The target was an HTH iclR-type domain-containing protein from Bacillota.

Target sequence: MKLTPAKLRYLLTIAALEKTGDGIRCIDIAVQLGVSRASACRMLSAFAGEGILSQEPDRTVRLTEAGRRMAQGYEDRFGQLYPFFHETLELSPYDARECAMALCASLSQGSMTALCESLDMKAGLPGC

Starting nanobody binder, numbered sequentially along the chain: QVQLQESGGGSVQAGGSLRLSCVASGSISNFFSMDWYRQAPGKQRELVAGITFLEIILYGDFVKGRFTISRDNAKNTVYLQMDSLKPEDTAVYYCAAEPFPGRSRRAPYWGHGTQVTVSS

All structures and effects here were computed, with outcomes decided by a predicted interface rather than by experiment.

The first mutant combined Asn30Met in the binder's CDR1 with Leu58Ser in CDR2. Asn30 had hydrogen-bonded to target Glu87, and Leu58 had rested against target Ala16, Leu17, Lys19 and Thr20. Predicted binding was weaker than for the starting design, and no reliable pose emerged. Serine probably covered that helical surface poorly, although the swaps were not separated.

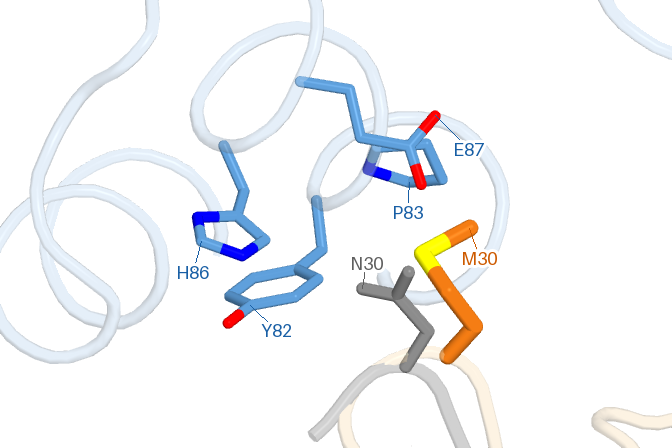
Asn30Met is shown near target Tyr82, His86 and Glu87, with the old side chain gray, the new one orange and target residues blue. Only one of the repeated predictions is pictured each time, with dashes for its possible hydrogen bonds; the text goes by what most predictions agree on, which may be fewer bonds.

Ile56His altered a CDR2 contact with target Thr13, Ala16 and Gln32, while Glu98Ser removed a CDR3 salt bridge to target Lys19. The modelled interface deteriorated, leaving the binder's position uncertain. Either a polar ring at an aliphatic contact or the lost charge could have been responsible.

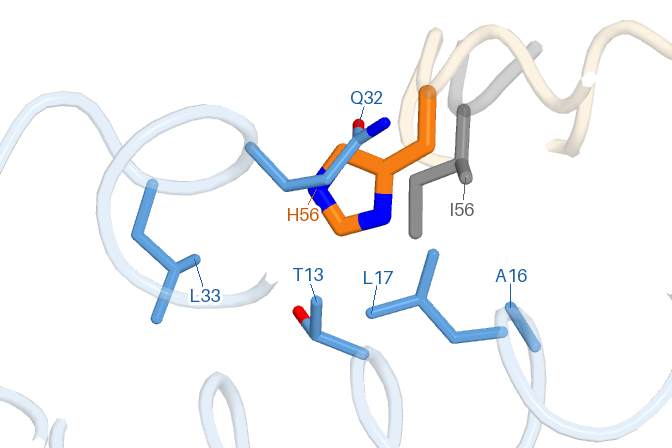
Ile56His is shown with target Thr13, Ala16 and Gln32.

Asp35Asn neutralized CDR1's salt-bridge partner for target Lys19, and Arg103Val replaced a CDR3 residue that grazed target Cys128. This mutant was predicted to bind worse and could not be placed with confidence. Because asparagine keeps aspartate's shape, the missing charge was a plausible cause.

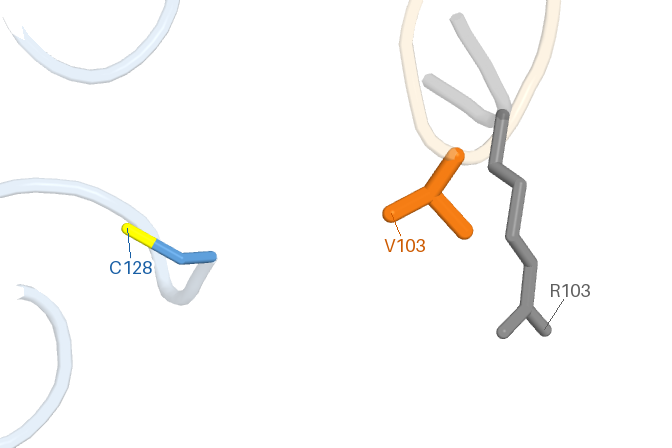
Arg103Val is shown beside target Cys128.

Ser33Ala and Asp35Arg changed CDR1 residues that held target Lys19 by a hydrogen bond and a salt bridge, respectively. The pair was predicted to be strongly deleterious, with no dependable pose. Alanine lacks the hydroxyl, and arginine would be expected to repel the lysine.

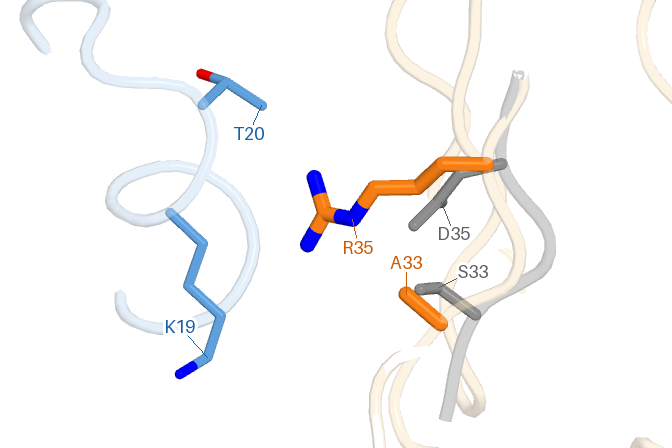
Ser33Ala and Asp35Arg are shown with target Lys19 and Thr20.

Asn30Gly removed the side chain bonded to target Glu87, and Pro101Ile replaced a CDR3 residue lying against target Glu75. The combination was predicted to be neutral. Gly30 only brushed target Tyr82, and Ile101 target Asp76, suggesting that neither original contact was essential.

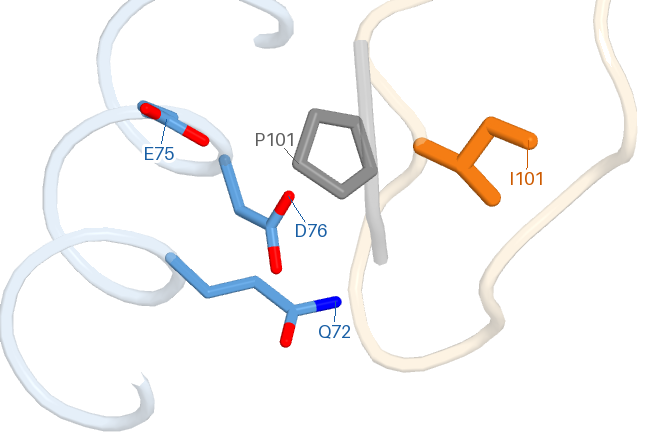
Pro101Ile is shown with target Gln72, Glu75 and Asp76.

Asn30Ser and Ser33Arg altered the hydrogen-bond partners of target Glu87 and Lys19, respectively. Predicted binding was much weaker, and the complex was poorly defined. Since position 30 had tolerated glycine, the likelier cause was a bulky cation beside Lys19.

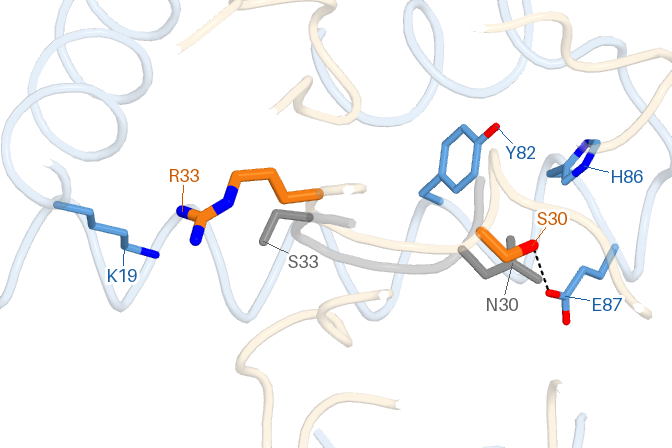
Asn30Ser and Ser33Arg are shown with target Lys19, His86 and Glu87.

In CDR1, Ser29Ile replaced a residue in faint contact with target Tyr82 and His86, while Asp35Ser removed a salt bridge to target Lys19. By the model, this mutant was far less likely to bind, and it had no settled orientation. Loss of the acid at 35 again offered an explanation, though Ile29 may have contributed.

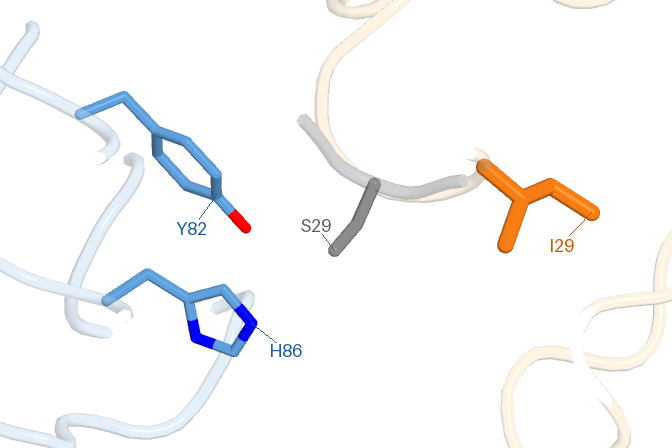
Ser29Ile, overlaid on the earlier design's pose, is shown with target Tyr82 and His86.

Phe53Leu in CDR2 and Phe100Lys in CDR3 removed rings that lay against target Phe78, with Phe100 also covering target Gly79. The modelled interface deteriorated and gave no trustworthy pose. This nonpolar patch probably suited flat aromatic faces better than leucine or charged lysine.

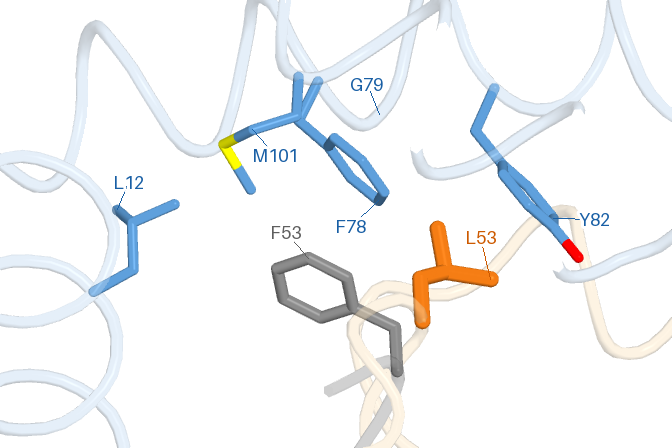
Phe53Leu is shown with target Leu12, Phe78 and Tyr82.

Gly102Ser and Arg103Gln changed CDR3 residues that had made a backbone hydrogen bond to target Asp76 and a marginal contact with target Cys128, respectively. Predicted binding was essentially unchanged. Ser102 kept the bond, which needs no particular side chain, and also leaned on Asp76, while Gln103 had no lasting contact. Binder Phe53 and Pro101 gained packing with target Glu75 and Gln72, respectively, to no evident benefit.

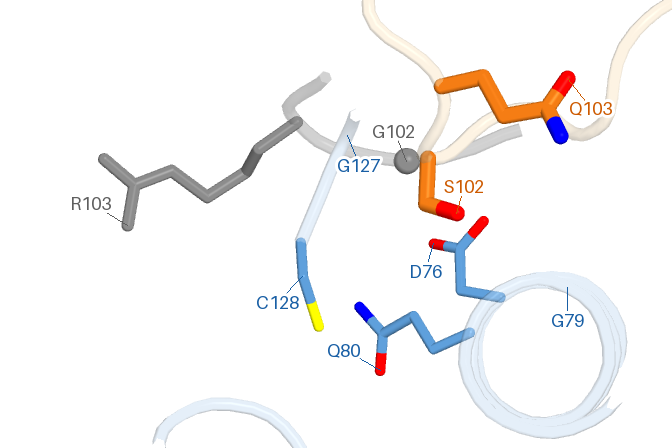
Gly102Ser and Arg103Gln are shown with target Asp76, Gln80 and Cys128.

Asn30Tyr placed a ring where the binder had bonded to target Glu87, and Ser33Arg replaced the hydroxyl facing target Lys19. The mutant was predicted to bind far worse, without a credible pose. Crowding and repulsion at Lys19 were again plausible.

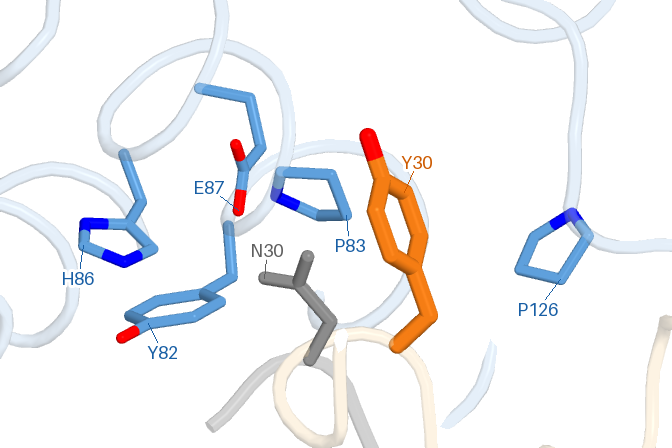
Asn30Tyr is shown with target Pro83, His86 and Glu87.

Asn30Tyr, again at the target Glu87 contact, was then paired with Ser104Gln, at a CDR3 position with no consistent target contact. The modelled interface was about as good as before. Tyr30 packed against target Pro83 and Glu87, Gln104 remained unengaged, and binder Pro101 reached target Gln72. Tolerance of Tyr30 pointed to Ser33Arg as the cause of the preceding loss.

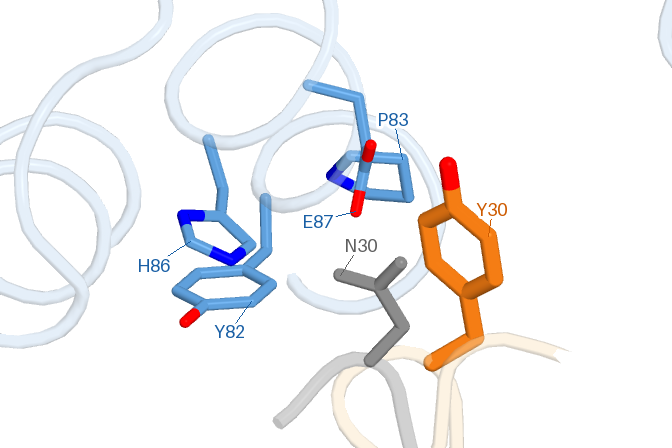
Asn30Tyr is shown with target Tyr82, Pro83 and Glu87.

Glu98Phe removed a salt bridge to target Lys19, and Phe100Leu took the ring off target Phe78 and Gly79. Together they were predicted to be deleterious, and the binding geometry was unresolved. Phenylalanine cannot balance lysine's charge, and leucine offers a smaller packing surface, so either might have mattered.

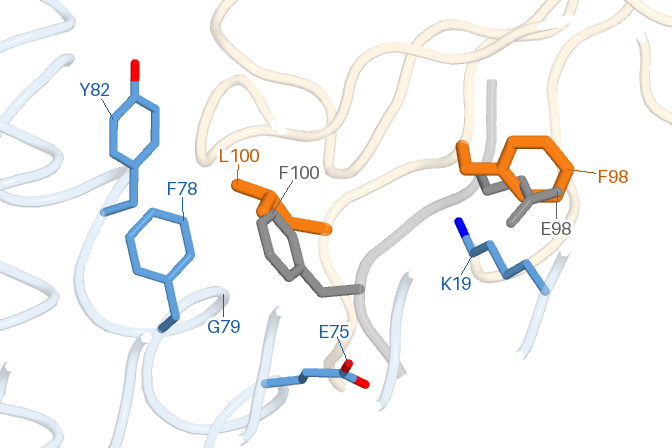
Glu98Phe and Phe100Leu are shown with target Lys19, Phe78 and Gly79.

Phe53Tyr and Phe100Tyr added hydroxyls to the rings on target Phe78 and, for Phe100, Gly79. Predicted binding was stronger, and this mutant replaced the starting design as the current lead. Both tyrosines kept those contacts, and Tyr100 extended to target Tyr82. Binder Asn30 traded its hydrogen bond to target Glu87 for one to His86, while framework Asp61 gained packing and a backbone hydrogen bond with target Asp22. Broader aromatic coverage may have helped, but neither swap was tested alone.

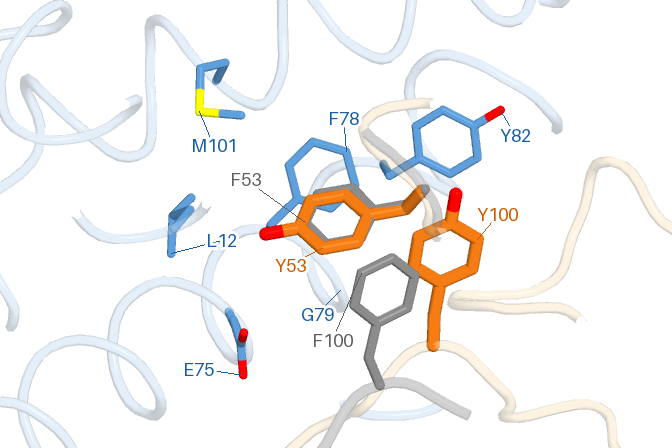
Phe53Tyr and Phe100Tyr are shown with target Phe78, Gly79 and Tyr82.

In the current lead, Ile56Tyr enlarged a residue touching target Thr13 and Gln32, and Leu58Ala shortened one spanning target Ala16, Leu17 and Lys19. The modelled interface deteriorated sharply, and no convincing pose remained. Tyrosine may have been too bulky, while alanine, like serine earlier, probably left the helix uncovered.

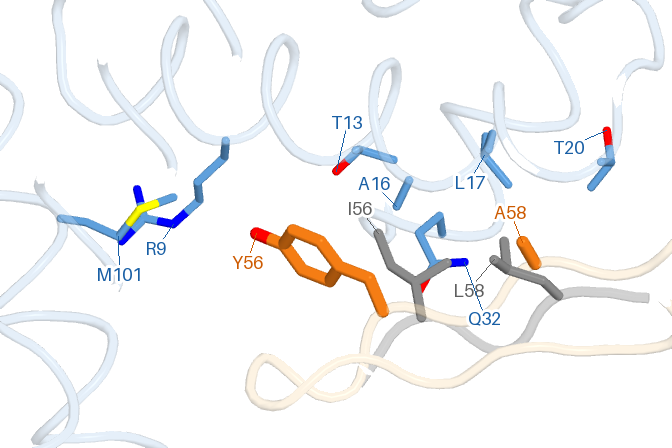
Ile56Tyr and Leu58Ala are shown with target Thr13, Ala16, Leu17 and Gln32.

Ile56Leu reshaped the contact with target Thr13 and Gln32, and Arg106Leu changed a CDR3 residue with no stable target partner. The pair was predicted to be beneficial and was carried into the current lead. Leu56 kept the same neighbors, Leu106 stayed unengaged, and binder Arg103 formed a salt bridge with target Asp120. The swapped residues' own contacts did not explain the gain.

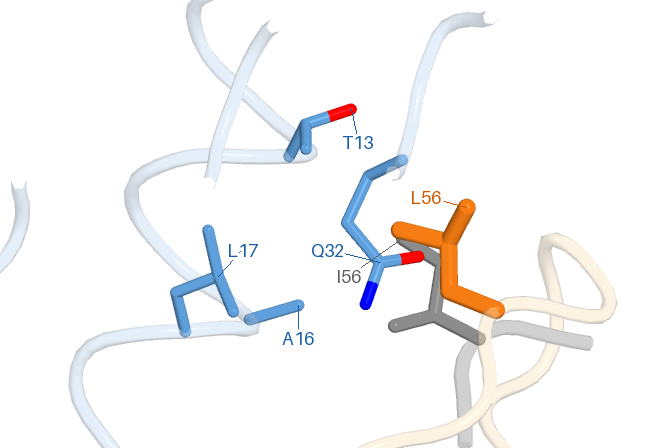
Ile56Leu is shown with target Thr13, Ala16 and Gln32.

Leu56Gln made the contact with target Thr13 and Gln32 polar. Arg105Asp reversed the charge of a CDR3 residue that had packed against target Gln72 and formed salt bridges with target Glu75 and Asp76. Predicted binding was far weaker than for the current lead, and placement was uncertain. Aspartate would probably be repelled by those acids, and glutamine may have packed less well than leucine.

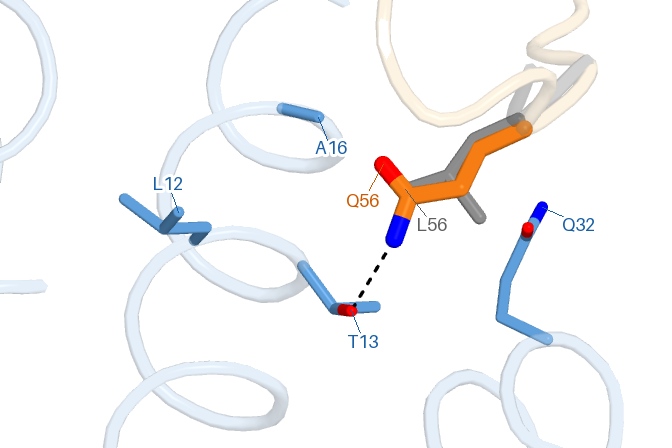
Leu56Gln is shown with target Thr13, Ala16 and Gln32.

Ser29Asp in CDR1 and Ile57Phe in CDR2 changed residues that made backbone hydrogen bonds to target Tyr82 and Gln32, respectively. By the model, this mutant was more likely to bind, and it became the current lead. Both bonds persisted, and Asp29 additionally packed against target Pro93. That contact may have helped, although an effect of Phe57 could not be excluded.

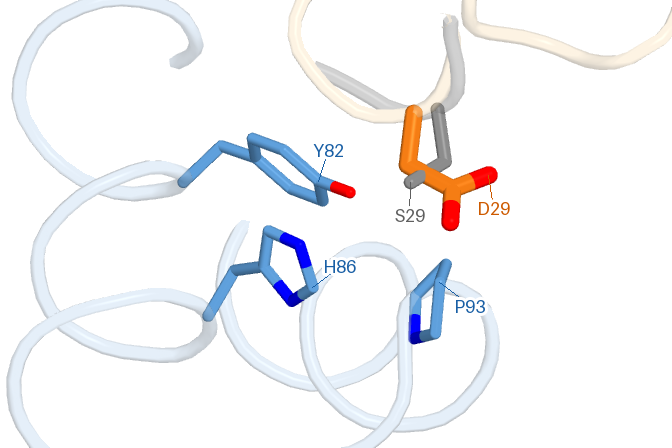
Ser29Asp is shown with target Tyr82, His86 and Pro93.

The best design overall carried Ser29Asp, Phe53Tyr, Ile56Leu, Ile57Phe, Phe100Tyr and Arg106Leu. It had a confidently modelled interface and was predicted to bind far better than the starting design.

Final sequence: QVQLQESGGGSVQAGGSLRLSCVASGSIDNFFSMDWYRQAPGKQRELVAGITYLELFLYGDFVKGRFTISRDNAKNTVYLQMDSLKPEDTAVYYCAAEPYPGRSRLAPYWGHGTQVTVSS

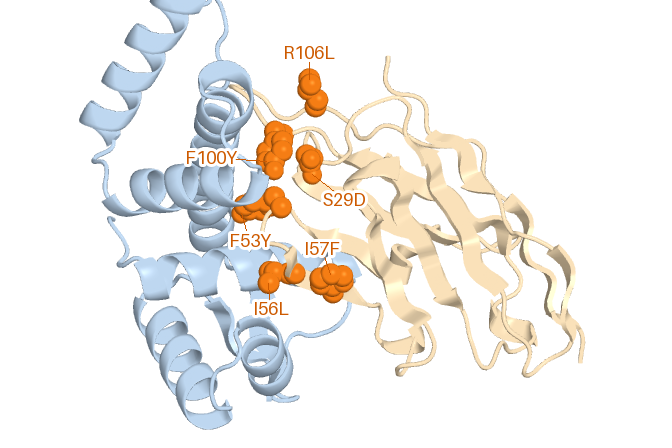
The final complex is shown with the target pale blue, the binder pale orange and side chains differing from the start as orange spheres.

Overall, the predictions favored a binder that surrounded target Lys19 with a small hydrogen-bonding residue at 33 and acids at 35 and 98. They also favored aromatic rings at binder positions 53 and 100, with the tyrosine pair best among those tried, over target Phe78, Gly79 and Tyr82. The target surface formed by Thr13, Ala16, Leu17 and Gln32 appeared to suit medium-sized aliphatic side chains at 56 and 58. Binder Glu55 paired with target Arg97 but was never varied, whereas positions 30 and 101–104 tolerated some substitution.

Because swaps were always paired, these preferences remained inferences. On that basis, the predictions argued against removing the acids around target Lys19, placing arginine beside it, or stripping the rings from target Phe78. They also disfavored polar or bulky residues at binder position 56, small ones at 58, and an acid at 105 facing target Glu75 and Asp76.